Designing a nanobody against a PepSY domain-containing protein from Laribacter

The target, a PepSY domain-containing protein from Laribacter: MSPAPYAVALLAFSSTPVLADPPATPCTQAPRSEWMSDEKLLTAVRQQGYKLKRFDMERNCAEVEGWNAQGARVELRLDPTSARVVSCKYK

The starting nanobody, numbered sequentially along its chain: QVKLEESGGGLVQAGGSLRLSCAASERMINKFDVAWFRQAPGAEREFVAVILWGDGGTYYADSVKGRFTISRDNAKVTVYLQMNNLKREDTAVYFCAVIYYGDISTDADDYGYWGQGTQVTVSS

Folding the sequences together gives this model.
């Protein structure tokens, strides 16, 4: 039984320089009454091992710039109802 | 978004005093350590003083210790820098900045939000 070759599907997903980053999609459709408080969100982010530099609320996301546990710079978007990390972008 | 506004800068004679203010506009100010940095022409930003959110602990650069006092007015969410016995070497743009993490840091790169700065000029 041959190992399947990693068929490198060279799907060139090129982010062309003509396109700006797509607008951030909301992290939740839940109304603000269901969101965790900023204090609870910040605590949850720190409990996941992140050091925080900036924290902002945009487009129904908690947006965090900071460092992960290994010291790498990251940008996070979190669902404010649960502190679930929706995206993580390394810098 | 946290927005910071410094005020109280100006021209003062050596030996004089000034009081700088840093006002914050956001709900997050009560979770930040607040620091003053300064930048003389052609220099990098230099740490001056910090006040910690929790216990209100304060820390100072050696060059200003004993002359400058950082404090806060919790009712108005304003942080102050009282600068006494000013010297020509204190001439700089003074910035307030905030960091959430709560550790003492003298590294400007750790601070996430900055004011636009206020000029302090000490004449001889």
């Amino acid at each position: 039984m041959s190992p399947a070759p990693y068929a490198v599907a060279l799907l060139a997903f090129s982010s062309t320089p003509v396109l700006a980053d797509p607008p951030a999609t909301p992290c939740t459709q839940a109304p603000r009454s269901e969101w965790m408080s900023d204090e609870k969100l910040l605590t949850a982010v720190r409990q996941q091992g992140y050091k925080l530099k900036r924290f902002d609320m945009e487009r129904n996301c908690a947006e965090v710039e900071g460092w992960n546990a290994q010291g790498a710079r990251v940008e996070l978007r979190l669902d404010p109802t649960s502190a679930r990390v929706v995206s993580c972008k390394y810098k | 978004q946290v927005k910071l506004e410094e005020s109280g800068g100006g021209l003062v004679q050596a030996g004089g005093s000034l009081r700088l203010s840093c006002a914050a506009s956001e709900r997050m100010i009560n979770k930040f350590d607040v620091a003053w940095f300064r930048q003389a022409p052609g220099a990098e930003r230099e740490f001056v003083a910090v006040i910690l959110w929790g216990d209100g602990g304060t820390y100072y650069a050696d060059s200003v210790k004993g002359r400058f006092t950082i404090s806060r007015d919790n009712a108005k969410v304003t942080v102050y820098l009282q600068m006494n016995n000013l010297k020509r070497e204190d001439t700089a743009v003074y910035f307030c900045a905030v960091i959430y993490y709560g550790d003492i840091s003298t590294d400007a790169d750790d601070y996430g939000y900055w004011g636009q700065g206020t000029q302090v000029t000490v004449s001889s």

All structures and binding effects here are model predictions, so experiments might show something different.

The first variant was Lys31Tyr, in the nanobody's CDR1, and predicted affinity fell. Lys31 had rested against the target's Glu39 and formed a salt bridge with it, whereas the tyrosine variant could not be placed with confidence. Losing the charge pair was a likely cause, and the starting design remained the running best.

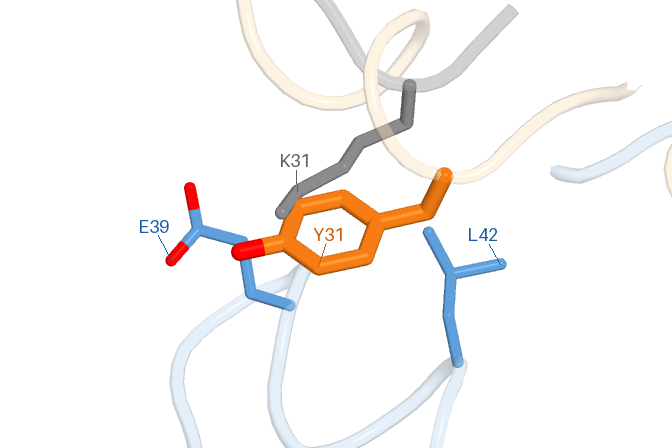
Lys31Tyr near the target's Glu39 and Leu42, with the old side chain gray, the new one orange and target residues blue. These views use one predicted model apiece and draw its polar contacts as dashes; the text follows the consensus of the predictions, so the two can differ.

Next came Tyr100Met/Gly112Tyr/Tyr113His, all in CDR3, and the modelled interaction got weaker. Tyr100 had packed against the target's Leu42 and Leu52, and the Gly112 backbone had hydrogen-bonded to its Arg54. Tyr113 had lain against that arginine, bonding to Asp56 and the Phe55 backbone. No reliable pose emerged, and no single change could be blamed.

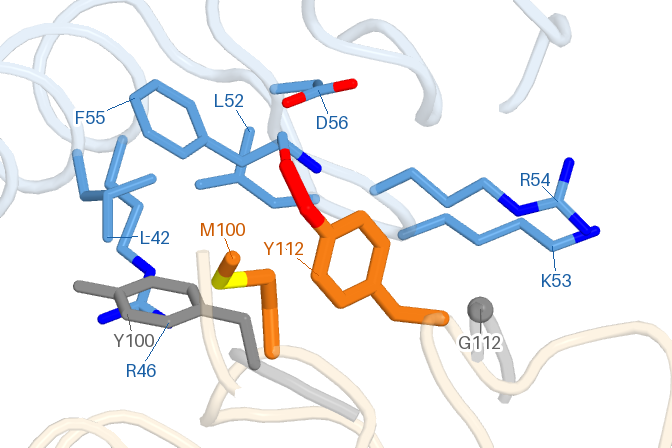
Tyr100Met and Gly112Tyr with the target's Leu42, Arg46 and Leu52 through Asp56.

With Asn30Tyr/Tyr100Phe/Tyr111Phe, predicted affinity rose. Asn30 had made no lasting contact, but Tyr30 reached the target's Leu42 and Phe55. Phe100 kept Leu42 and Leu52 as partners and added Lys53 and Arg54. Position 111 still only grazed Lys53, and the binder's Lys31 stopped packing against the target's Glu39. Broader aromatic coverage of a nonpolar patch plausibly helped, though the credit could not be divided. This became the running best.

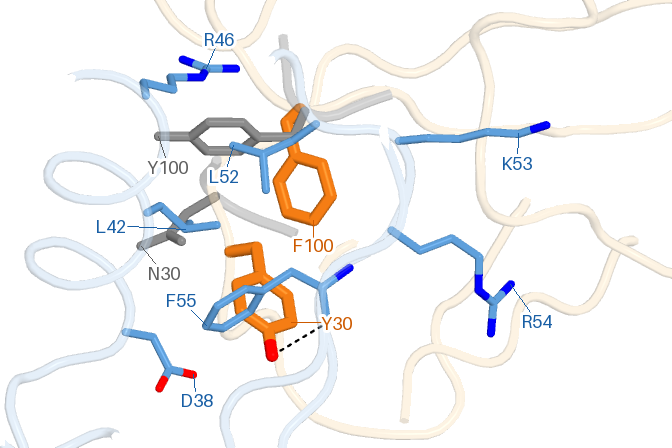
Tyr100Phe and Asn30Tyr with target residues including Asp38, Leu42, Leu52 and Phe55.

Adding Met28Lys in CDR1 made the modelled interaction stronger. Neither side chain held a steady contact with the target, so the contacts did not explain the gain. Lys28 was carried forward.

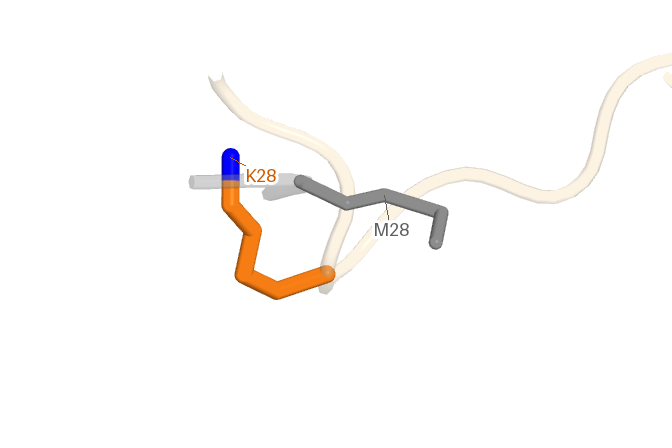
Met28Lys, with no target residue close enough to be drawn.

Lys31Leu was expected to be a much weaker binder. Lys31 now only brushed the target's Glu39, while leucine packed against Glu39 and Leu42 and made a backbone hydrogen bond to Arg46. However, the pose shifted. The binder's Phe100 and Tyr101 rearranged their contacts, and its Asp103 lost a salt bridge to the target's Arg46. As with tyrosine, removing the positive charge here seemed costly, and the new contacts did not compensate.

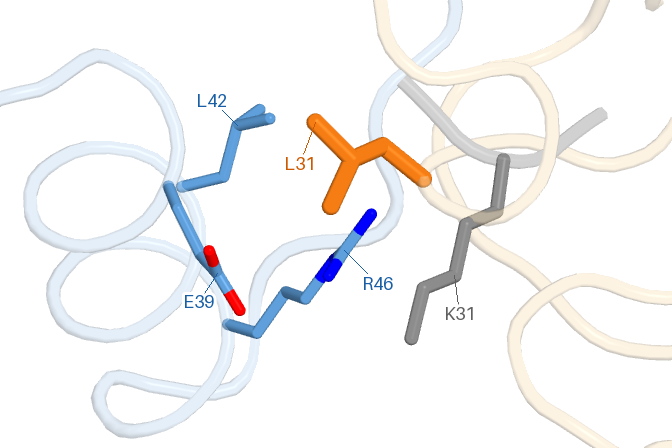
Lys31Leu beside the target's Glu39, Leu42 and Arg46.

Predicted affinity fell sharply with Tyr113Phe. Tyr113 had packed against the target's Arg54 and hydrogen-bonded to the backbone of Phe55, but with phenylalanine the binding position became uncertain. Only a hydroxyl separates the two side chains, which suggested that this hydrogen bond helped anchor CDR3.

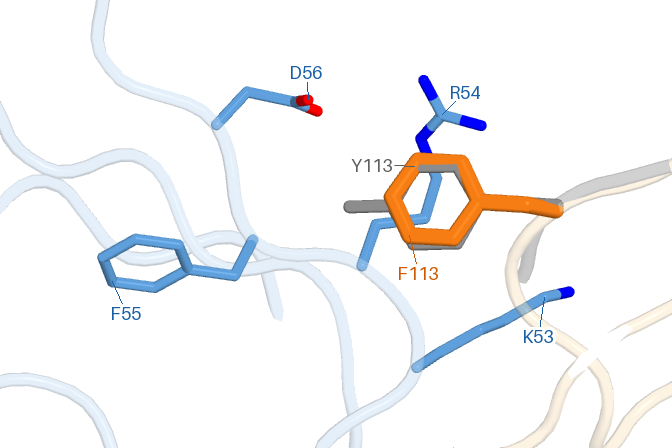
Tyr113Phe laid onto the earlier design's pose, near the target's Lys53 through Asp56.

Tyr30Asp weakened the modelled interaction. The tyrosine had hydrogen-bonded to the target's Asp38 and packed against Asp38, Leu42 and Phe55, whereas aspartate kept no steady contact. Elsewhere, the binder's Gln1 gained a backbone hydrogen bond to the target's Asp56, and its Asp103 left the target's Lys51. Like the original asparagine, aspartate was probably too short and polar for this patch, and Asp38 may also have repelled it.

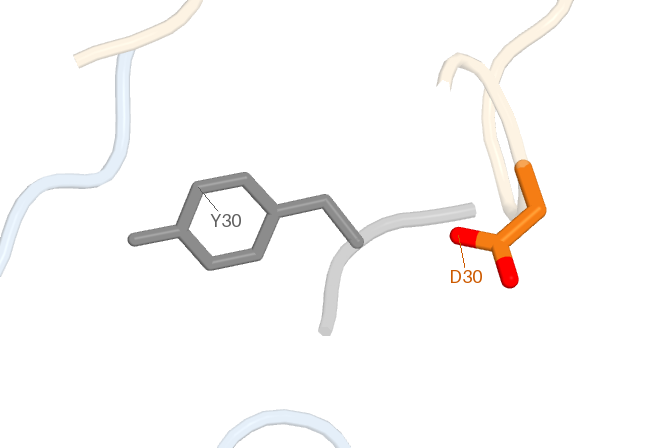
Tyr30Asp, with the old binder laid onto the new pose and no target residue near enough to be drawn.

For Phe100Val, predicted affinity dropped steeply. The ring had spanned the target's Leu42, Leu52, Lys53 and Arg54, but valine reached only Leu42. The binder's Gln1 again picked up a backbone bond to the target's Asp56. Being hydrophobic was apparently not enough at position 100, where a large side chain could bridge the target's helix and strand.

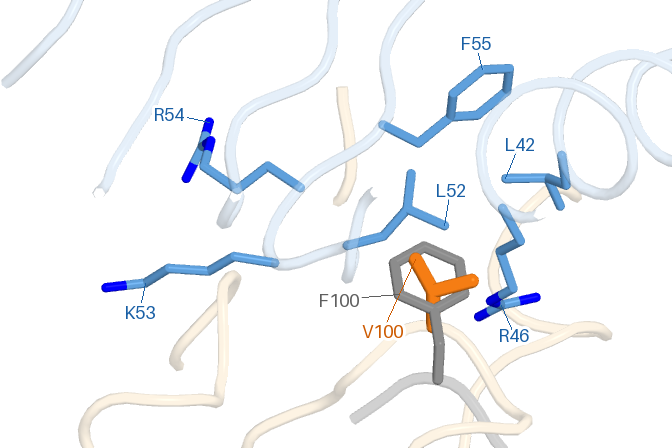
Phe100Val with the target's Leu42, Arg46 and Leu52 through Phe55.

Gly112Pro was expected to bind far more weakly. Glycine had made a backbone hydrogen bond to the target's Arg54, and the proline variant had no dependable pose. Proline adds bulk, restricts the backbone and lacks an amide hydrogen, any of which could have disturbed such a close approach.

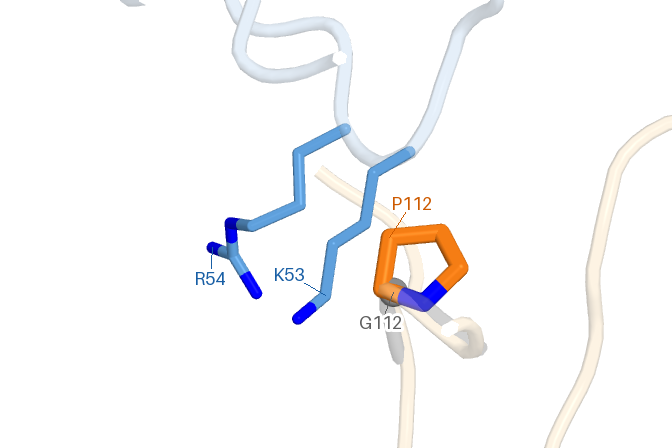
Gly112Pro laid onto the earlier design's pose, beside the target's Lys53 and Arg54.

The CDR3 change Asp103Tyr made the modelled interaction much stronger. Aspartate had formed a salt bridge with the target's Arg46 and touched Lys51. Tyrosine gave up that bridge, but packed against Arg46, Lys51 and Leu52 and hydrogen-bonded to the Leu52 backbone. Arginine and lysine have long nonpolar stems, and covering them with a ring while anchoring its hydroxyl was evidently worth more than the charge pair. This variant became the running best.

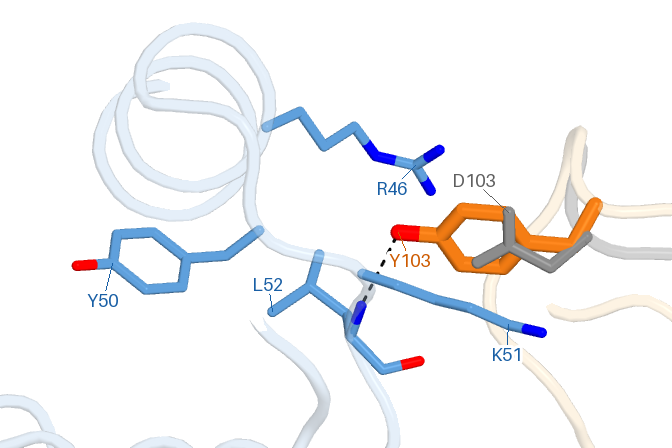
Asp103Tyr with the target's Arg46, Tyr50, Lys51 and Leu52.

Tyr103Val/Asp109Asn/Asp110Ser lowered predicted affinity greatly. Besides removing the new ring, it neutralized two CDR3 aspartates. Asp109 had held the target's Lys53 through a salt bridge and a backbone hydrogen bond, and Asp110 had paired with its Lys51. The variant could not be positioned reliably, and the cost of the lost packing could not be separated from that of the lost charges.

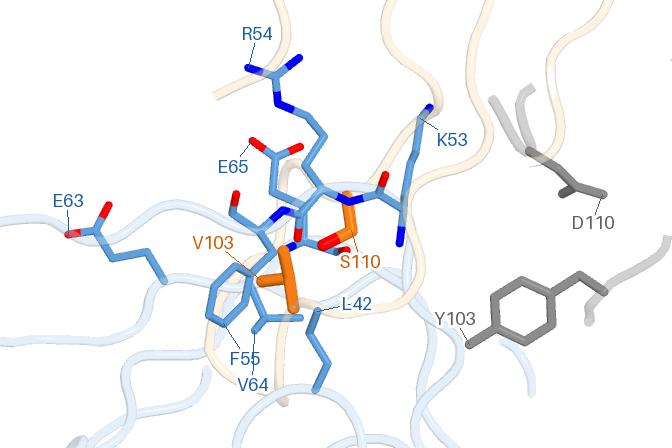
Tyr103Val and Asp110Ser laid onto the earlier design's pose, with target residues including Leu42, Lys53, Arg54 and Phe55.

With Gly112Asp, the modelled interaction became far weaker. No convincing pose replaced the one in which glycine bonded to the target's Arg54. An acid might seem a good match for the target's Lys53 and Arg54, but this result and the proline one suggested a need for glycine's small size or backbone freedom.

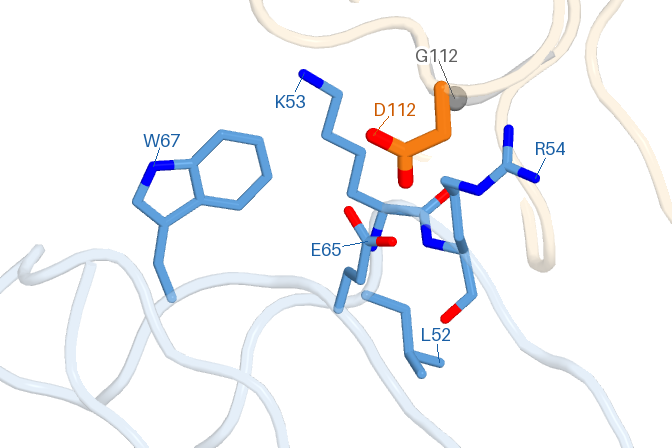
Gly112Asp laid onto the earlier design's pose, near the target's Leu52, Lys53, Arg54, Glu65 and Trp67.

Asp110Glu left predicted affinity about the same. The longer glutamate kept the salt bridge to the target's Lys51 and added packing against Lys51 and Trp67. Either acid seemed to serve, and the running best kept Asp110.

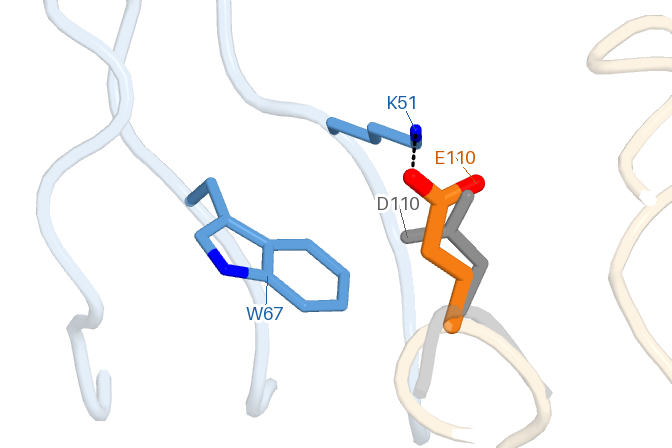
Asp110Glu beside the target's Lys51 and Trp67.

Phe111Glu was expected to be a far weaker binder. Phe111 had only skimmed the target's Lys53, yet the glutamate variant had no trustworthy pose. So slight a contact did not explain the loss. Since both tyrosine and phenylalanine had been tolerated, a ring here may have supported the shape of CDR3 itself.

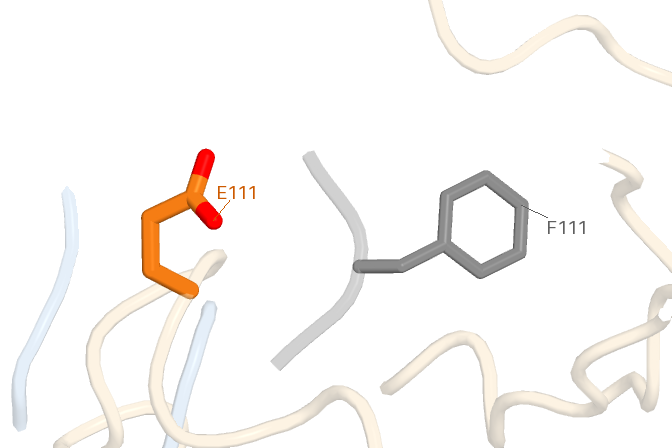
Phe111Glu laid onto the earlier design's pose, with no target residue close enough to be drawn.

Gly112Tyr, this time alone, sent predicted affinity far down. Glycine's backbone bond to the target's Arg54 again gave way to an uncertain placement. An aromatic ring fared as poorly as proline and aspartate, strengthening the inference that the position did not accommodate a side chain.

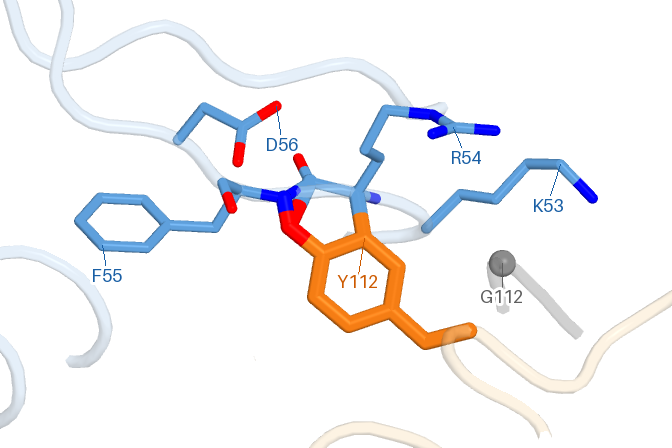
Gly112Tyr near the target's Lys53, Arg54, Phe55 and Asp56.

Under Lys31Asn/Tyr103Phe/Gly112Lys, the modelled interaction weakened greatly. In the running best, Lys31 formed a salt bridge with the target's Glu39, Tyr103 bonded to the backbone of its Leu52, and Gly112 bonded to its Arg54. The variant yielded no credible pose. Replacing the glycine might have been enough to cause this, so the value of the Tyr103 hydroxyl remained unresolved.

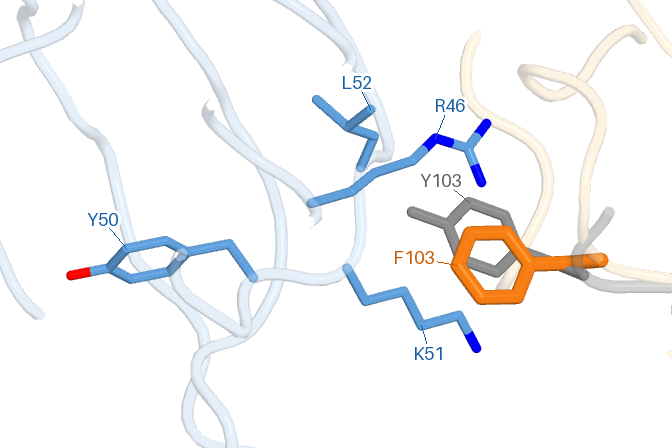
Tyr103Phe laid onto the earlier design's pose, with the target's Arg46, Tyr50, Lys51 and Leu52.

The best design overall carried Met28Lys/Asn30Tyr/Tyr100Phe/Asp103Tyr/Tyr111Phe. It was expected to be a much stronger binder than the starting nanobody, and its interface was predicted with confidence. In this complex Lys28 formed a salt bridge with the target's Asp38, a possible clue to its earlier benefit.

The final sequence: QVKLEESGGGLVQAGGSLRLSCAASERKIYKFDVAWFRQAPGAEREFVAVILWGDGGTYYADSVKGRFTISRDNAKVTVYLQMNNLKREDTAVYFCAVIFYGYISTDADDFGYWGQGTQVTVSS

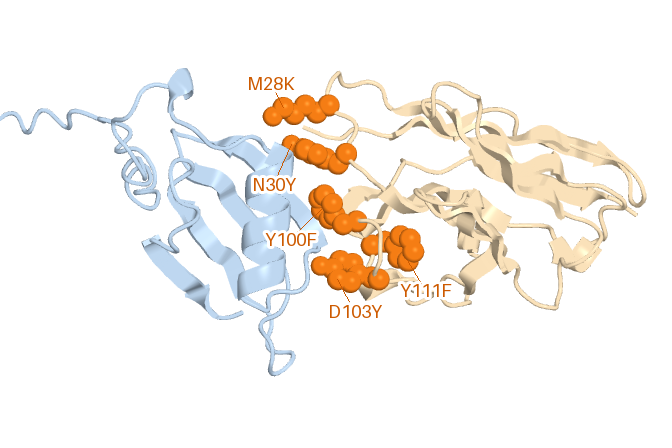
The whole final complex, with the target pale blue, the binder pale orange and the side chains that differ from the start as orange spheres.

For this target, the predictions favored large aromatic side chains over the surface between the helix bearing Leu42 and the stretch from Lys51 to Phe55. The binder's Tyr30 covered the target's Leu42 and Phe55, its Phe100 spanned Leu42 and Leu52 through Phe55, and its Tyr103 covered Arg46, Lys51 and Leu52. Smaller residues did worse at all three positions.

They also favored a close fit along the target's strand, with the binder's Gly112 bonding to Arg54 and the hydroxyl of its Tyr113 reaching the Phe55 backbone. The binder's Asp109 and Tyr101 added backbone bonds to the target's Lys53 and Arg46, respectively. Charges were complementary, with binder lysines at 28 and 31 facing the target's Asp38 and Glu39, and binder acids at 109 and 110 facing its Lys53 and Lys51, though the need for those acids was never tested in isolation.

The changes to avoid, by these predictions, were replacing the binder's Gly112, removing the hydroxyl at 113, neutralizing Lys31, shrinking the rings at 30, 100 or 103, and trading the ring at 111 for an acid, however little it touched the target.